Interviewer: The target is a bacterial ArsR family transcriptional regulator, with this sequence: MIKAVAISAFGALAHEHRLQVFRMLIRKGPGGISAGDIAHRLGVPPSSLSFHLGQLERAGLIKSWRDQRRIIYAADIDGTRRVLTFLTEDCCDGHPEICGGLIAGNKARKGTPQRN

The starting design is an 87-residue minibinder: GEKEKIMKILIKVFKAMIKKLKKDGNKKDAKKLEKKYKKAKKSKSLKEMIKLFEMIKKAVSKMEKPSEDLIFLLLIARGLLFLLKNQ

Predicted complex (target, then binder):
């Protein structure tokens, strides 16, 4: 694990709105969310959001591209992997089960039908 | 150095957690944590940071349904403390 990269990512996530943005983009997936829609969902001014997005992007946690007149943001898979790897491998002595629960984005599964 | 950078980030993580606890309506715990935070921030002592972390863990454990944000911040703080202990 590259310690300096993890430290930079944790610094960028050490803010309520930046954490909310990151989680929002993780849940959305690779299609991303426009800057305008992010600002709307958070209820923050666009100028304030632009600063937060810059910090997350500089830390390698999110990426952006232009879609016509809009800027789309999505979680950066490599950056996300580095954070998760540190939290599960380096911090927990390579035993992810010790850090269990926090990393599980466990969604309700459609159960195997036992009848009907 | 690296230790100071890690400590600075840990302080920010604690601040974010305490702010979130204030919003979730646990005002009494948040006030106690804020006082301890100020002491830990001033001293920059690993012992004081560990004490604050344990107090935050206790406050979160009392919550019926702590937000996913709080849980993630808690894990980040644990990781940063791990780095500080293994300097």

How does it sit on the target?

Designer: The binder is helical and has no reliable placement, so its contacts can't be assigned. All structures and outcomes here are computed predictions, untested by experiment. Each mutant is compared with the reference, the best design so far.

Interviewer: F72S/L73Y/I76E/F82Y changes the binder's helix 4. My colleague expects weaker binding. Is that the prediction?

Designer: Yes, and the mutant still has no dependable pose. Every edit adds polarity, which may cost useful hydrophobic surface, but none can be singled out.

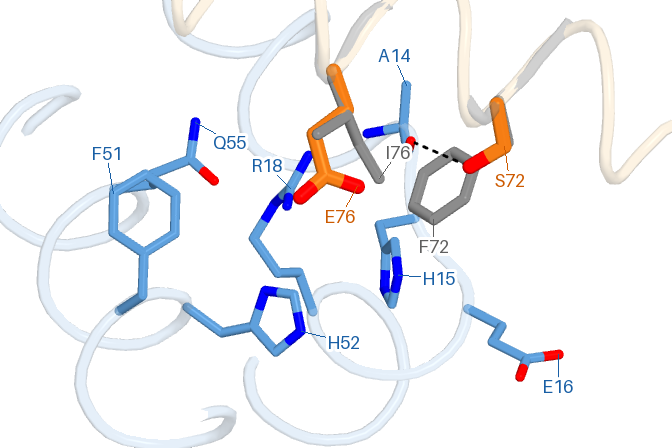
F72S and I76E near target A14, H15, E16 and H52, with the old binder laid onto the new pose (old side chains gray, new ones orange, target residues blue). Only one of the repeated predictions is pictured each time, with dashes for its possible hydrogen bonds; the text follows the consensus of the predictions, so the two can differ.

Interviewer: K62S shortens a lysine in binder helix 3. Is it predicted better, worse or tied?

Designer: Tied. The placement stays uncertain, and nothing suggests this charge matters.

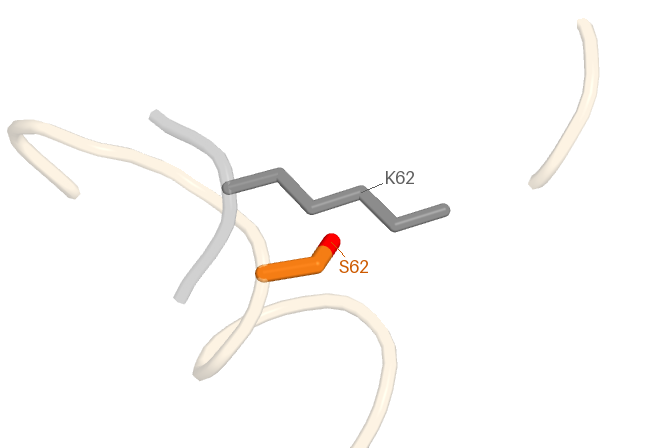
K62S, with no target residue close enough to draw.

Interviewer: Does K23R, in binder helix 1, gain or lose predicted affinity?

Designer: Neither. It keeps the positive charge and leaves the pose unresolved.

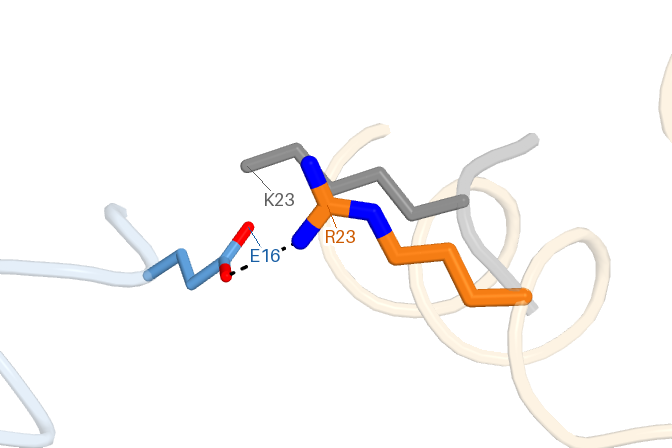
K23R beside target E16.

Interviewer: Explain what L73M, in binder helix 4, does to modelled affinity.

Designer: It stays about level, still without a trustworthy pose. Leucine and methionine are similarly sized and nonpolar, so perhaps little changes.

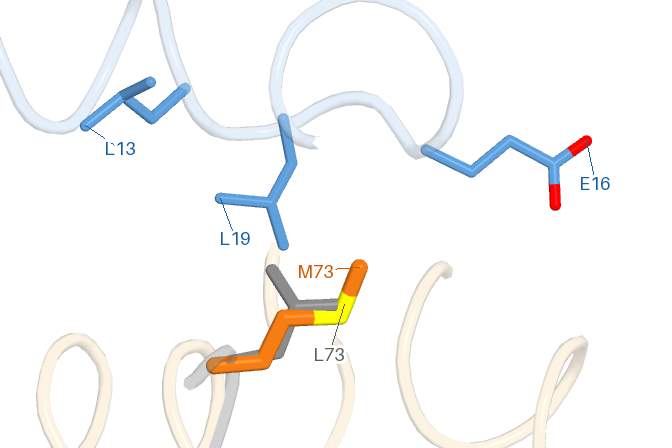
L73M with target L13, E16 and L19.

Interviewer: I76F puts a ring on that helix. Is my colleague justified in expecting poorer binding?

Designer: Yes, it is predicted to bind less well. The ring may be too bulky, but neither design is placed firmly enough to tell.

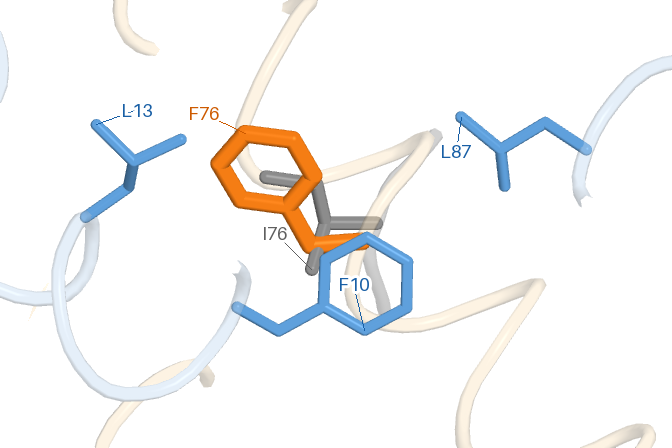
I76F with target F10, L13 and L87.

Interviewer: K5R/K23R/Y37R/L83M touches binder helices 1, 2 and 4, with no prior contacts to go on. Better, worse or a tie?

Designer: Better in the prediction, and it becomes the reference. A definite pose emerges. Binder R5 rests against target I7, binder R23 forms a salt bridge with target E16, and binder M83 nestles among target K3, I7, F10 and F86. Binder R37 makes no lasting contact. Flexible methionine plausibly suits that largely hydrophobic patch, but the credit belongs to the set. K23R alone made no difference earlier.

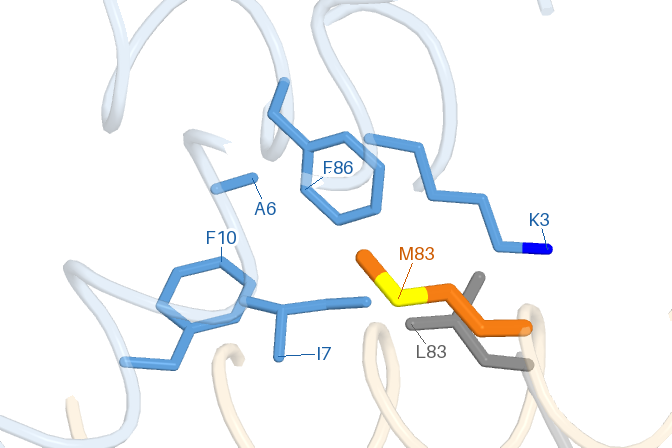
L83M among target K3, A6, I7, F10 and F86.

Interviewer: Binder E68, in helix 4, lies against target R23 and forms salt bridges with it and target R27. Does E68Q gain or lose affinity?

Designer: It loses predicted affinity, and the pose becomes uncertain. Glutamine has nearly the same shape without the charge, so attraction to those arginines probably matters.

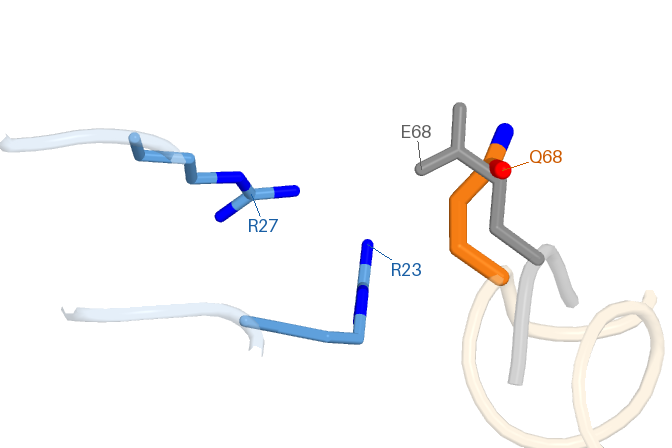
E68Q with target R23 and R27.

Interviewer: Binder F72, a turn along, touches target L13 and L19. How does F72M compare?

Designer: Predicted affinity is conserved. Methionine meets target L19, F22 and R23, suggesting that a flexible nonpolar chain can substitute for the ring. The reference keeps F72.

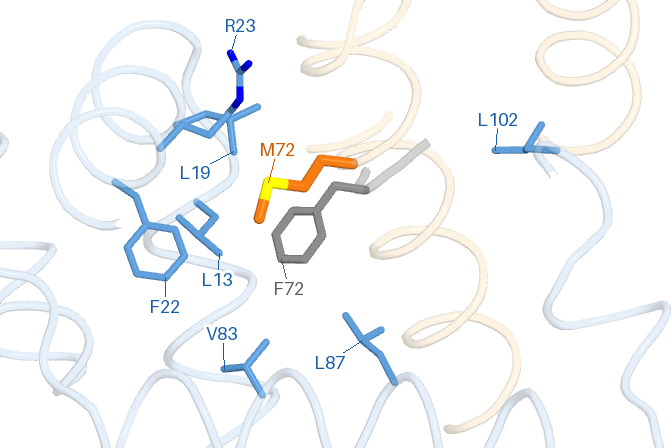
F72M with target L13, L19, F22 and R23.

Interviewer: F72H puts a different ring in place of the one touching those leucines. Does it bind more poorly, as my colleague thinks?

Designer: Far more poorly, by the prediction, with no secure placement. Histidine is smaller and more polar, and probably pays to shed its water in these greasy surroundings.

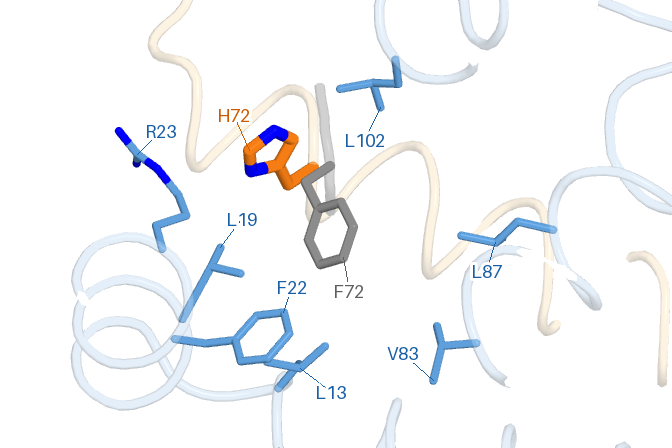
F72H with target L13, L19, F22 and R23.

Interviewer: Consider K19Y/E68D/L73P/L75F. In the reference, binder K19 touches target E16, and binder E68 pairs with the target arginines. Binder L73 meets target L19, while binder L75 meets target L87, I98 and L102. How would you label it?

Designer: Predicted worse, without a clear pose. Proline may disrupt helix 4, and aspartate has less reach than glutamate, but the edits' effects can't be separated.

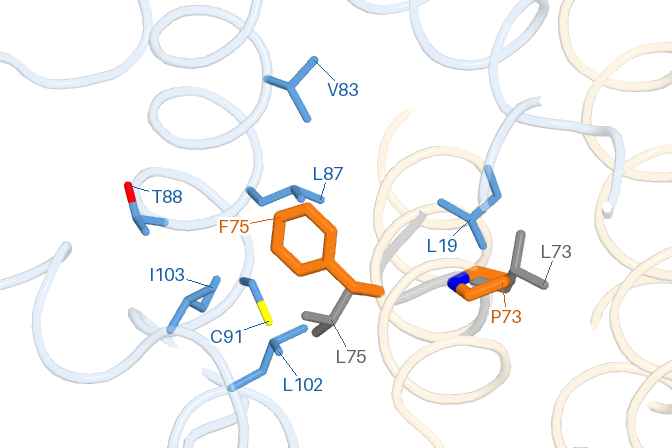
L75F and L73P near target L19, L87 and L102, with the mutant laid onto the earlier design's pose.

Interviewer: Binder M83 sits among target K3, I7, F10 and F86. Tell me which way M83V moves affinity.

Designer: Downward in the model, and the placement turns doubtful. Short, branched valine probably can't reach as far into the patch, and it is less comfortable in a helix.

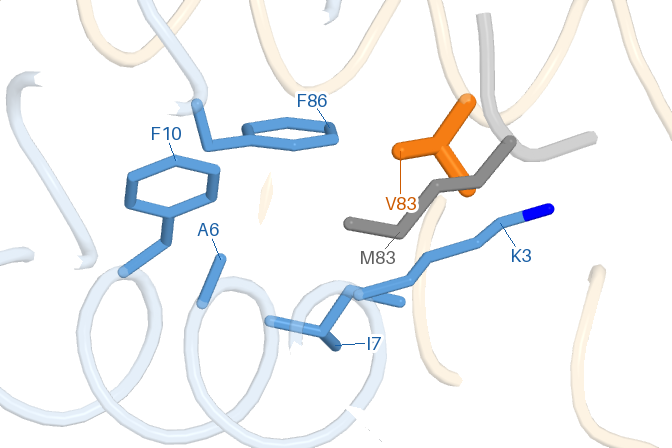
M83V with target K3, A6, I7, F10 and F86.

Interviewer: Its neighbour, binder F82, leans on target D90. Explain whether F82N gains or loses affinity.

Designer: Neither, as predicted. Asparagine finds no consistent partner, and binder L75 loses touch with target L102. A ring against an aspartate may simply contribute little. F82 stays.

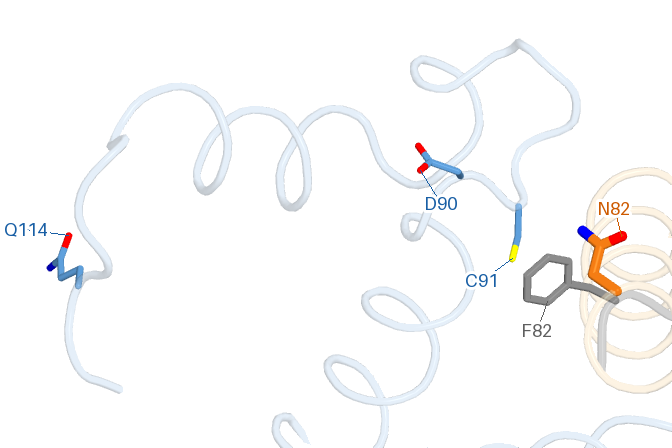
F82N with target D90, C91 and Q114.

Interviewer: F72W replaces the binder phenylalanine touching target L13 and L19. My colleague expects weaker binding. Do you agree?

Designer: No, predicted binding is much stronger, and this is the new reference. Tryptophan contacts target L19, F22, R23, I26 and L84. Its broad, mostly nonpolar ring system probably fills this pocket more fully than phenylalanine or methionine, without histidine's degree of polarity.

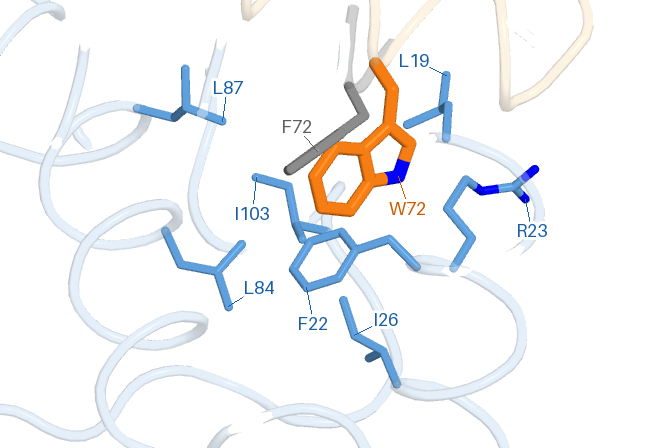
F72W with target L19, F22, R23, I26 and L84.

Interviewer: Take R5H/V13F/L80W/Q87N. Binder R5 and V13, in helix 1, touch target I7 and A14 respectively. Binder L80, in helix 4, meets target F10, and the binder's terminal Q87 only grazes target K3. Better, worse or tied?

Designer: Far worse in the prediction, with no settled pose. The larger rings at 13 and 80 could crowd the interface, though neither edit is isolated.

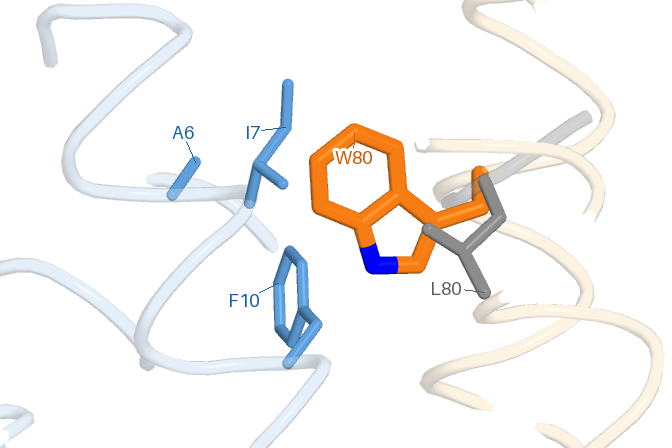
L80W with target A6, I7 and F10.

Interviewer: And R5N/I6M/L73Q/F82L? Binder R5 and I6 lie against target I7, binder L73 against target L19, and binder F82 against target D90 and C91. Gain or loss?

Designer: A large predicted loss, and the placement becomes unreliable. Shortening residue 5 and making 73 polar may strip away nonpolar contact. Position 82 tolerated asparagine earlier, so F82L seems a less likely cause, but that is inference.

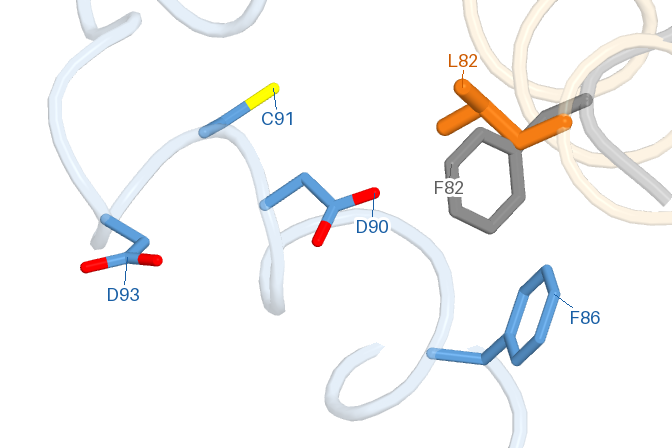
F82L with target F86, D90, C91 and D93.

Interviewer: Binder N86, at the end of helix 4, has no persistent target contact. What does N86E do to affinity?

Designer: Predicted affinity holds about steady. Glutamate finds no partner either, and probably just faces solvent. N86 stays.

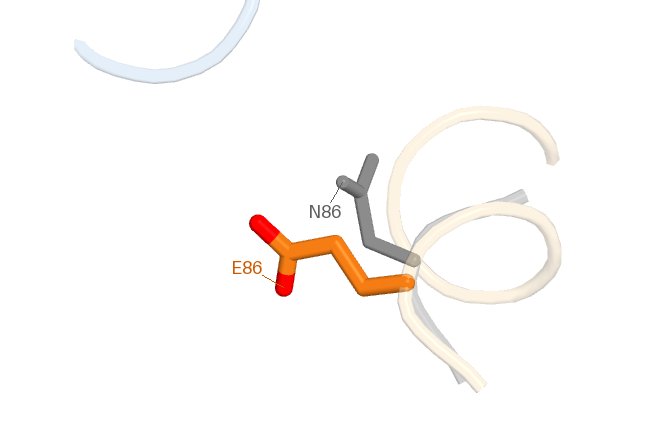
N86E, with no target residue close enough to draw.

Interviewer: Binder A16, in helix 1, also lacks a regular contact. Is A16V the poorer binder my colleague expects?

Designer: No, it is predicted to bind far more strongly and becomes the reference. Valine reaches target H15 and E16, where a loop runs into a helix. Its extra carbons probably close a gap that alanine leaves. Binder E2 loses its contact and salt bridge with target K3, apparently an affordable trade.

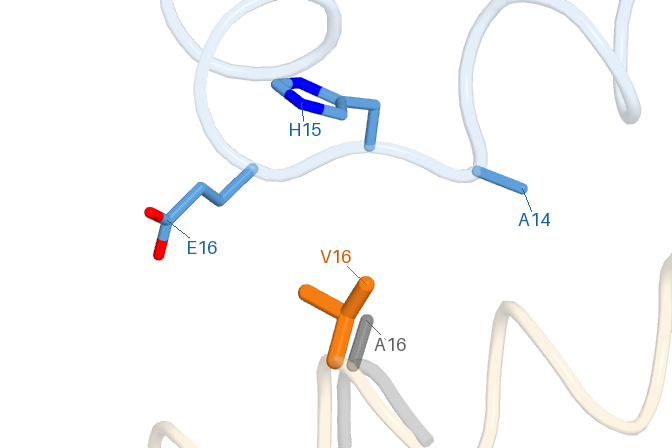
A16V with target A14, H15 and E16.

Interviewer: Binder W72 touches target L19, F22, R23, I26 and L84. How would you tag W72F in this background?

Designer: Worse, says the prediction. Phenylalanine meets target L13, L19 and L87, giving up the rest of tryptophan's partners. Binder E68 also stops lying against target R23, although binder E2 regains its salt bridge with target K3. This supports the idea that the pocket rewards the larger ring, and W72 stays.

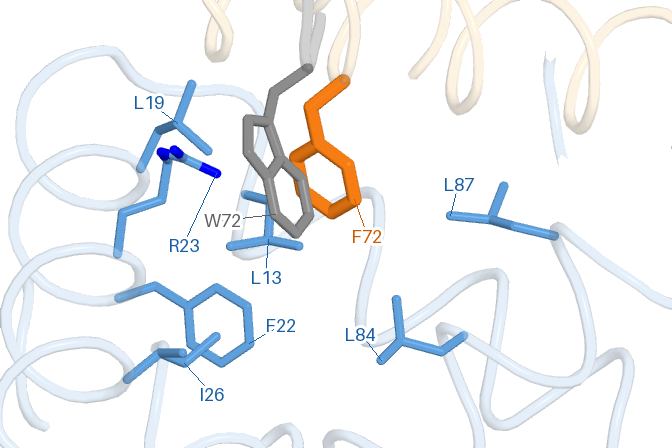
W72F with target L13, L19, F22, R23, I26, L84 and L87.

Interviewer: Binder K12, in helix 1, just brushes target A14. Does K12Q gain or lose affinity?

Designer: Neither, in the model. Glutamine settles against target A14, and binder E2 recovers its contact and salt bridge with target K3. Those added contacts bring no evident benefit, so K12 stays.

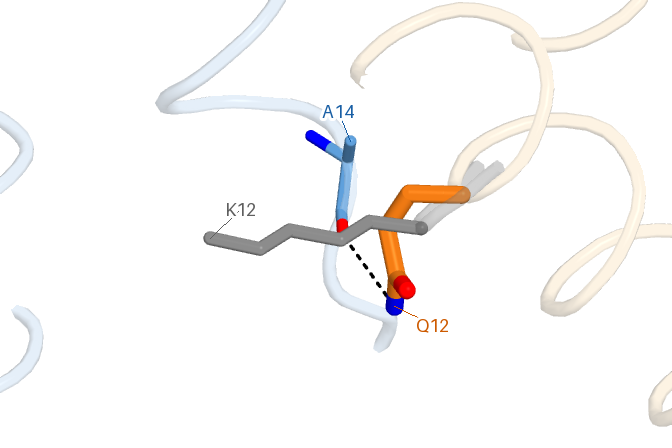
K12Q beside target A14.

Interviewer: Which design is best overall?

Designer: The one carrying K5R/A16V/K23R/Y37R/F72W/L83M. It has a confidently modelled interface and is predicted to bind far better than the start. Its sequence is: GEKERIMKILIKVFKVMIKKLKRDGNKKDAKKLEKKRKKAKKSKSLKEMIKLFEMIKKAVSKMEKPSEDLIWLLLIARGLLFMLKNQ

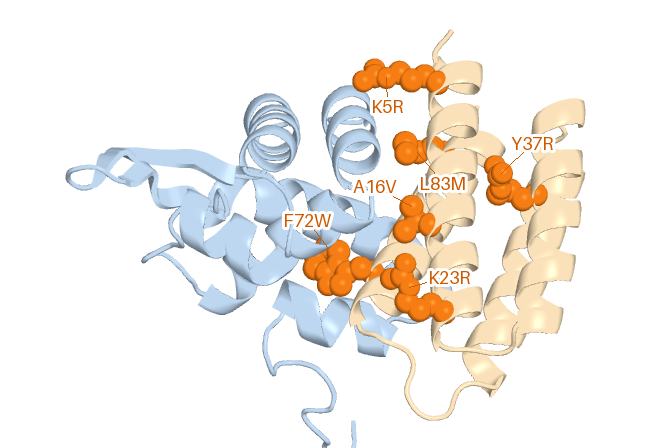
The final complex, with the target pale blue, the binder pale orange and side chains that differ from the start as orange spheres.

Interviewer: What does this target want from a binder?

Designer: The predictions favor a hydrophobic face built from binder helices 1 and 4, with complementary charges at its edges. On helix 4, they favor tryptophan at 72 for the pocket around target L19, F22, I26 and L84, and a long nonpolar chain such as methionine at 83, against target I7, F10 and F86. Between these, binder L73, L75, I76 and L80 cover target L19, L87, L13 and F10.

On helix 1, they favor valine over alanine at 16, against target H15 and E16. Binder R5, I6 and I9 gather around target I7, and binder V13 meets target A14.

For charge, they favor an acid at binder 68, which joins binder D69 in pairing with target R23. Binder K19 and R23 supply positive partners for target E16, though their separate contributions are unknown. Binder positions 12, 62, 82 and 86 tolerate the polar replacements tried.

The predictions argue against histidine at binder 72, neutralizing 68, shortening 83 to valine and, less securely, phenylalanine at 76. Proline or polar residues on the nonpolar face of helix 4, and large rings at 13 and 80, also look risky, although that evidence comes from combined edits.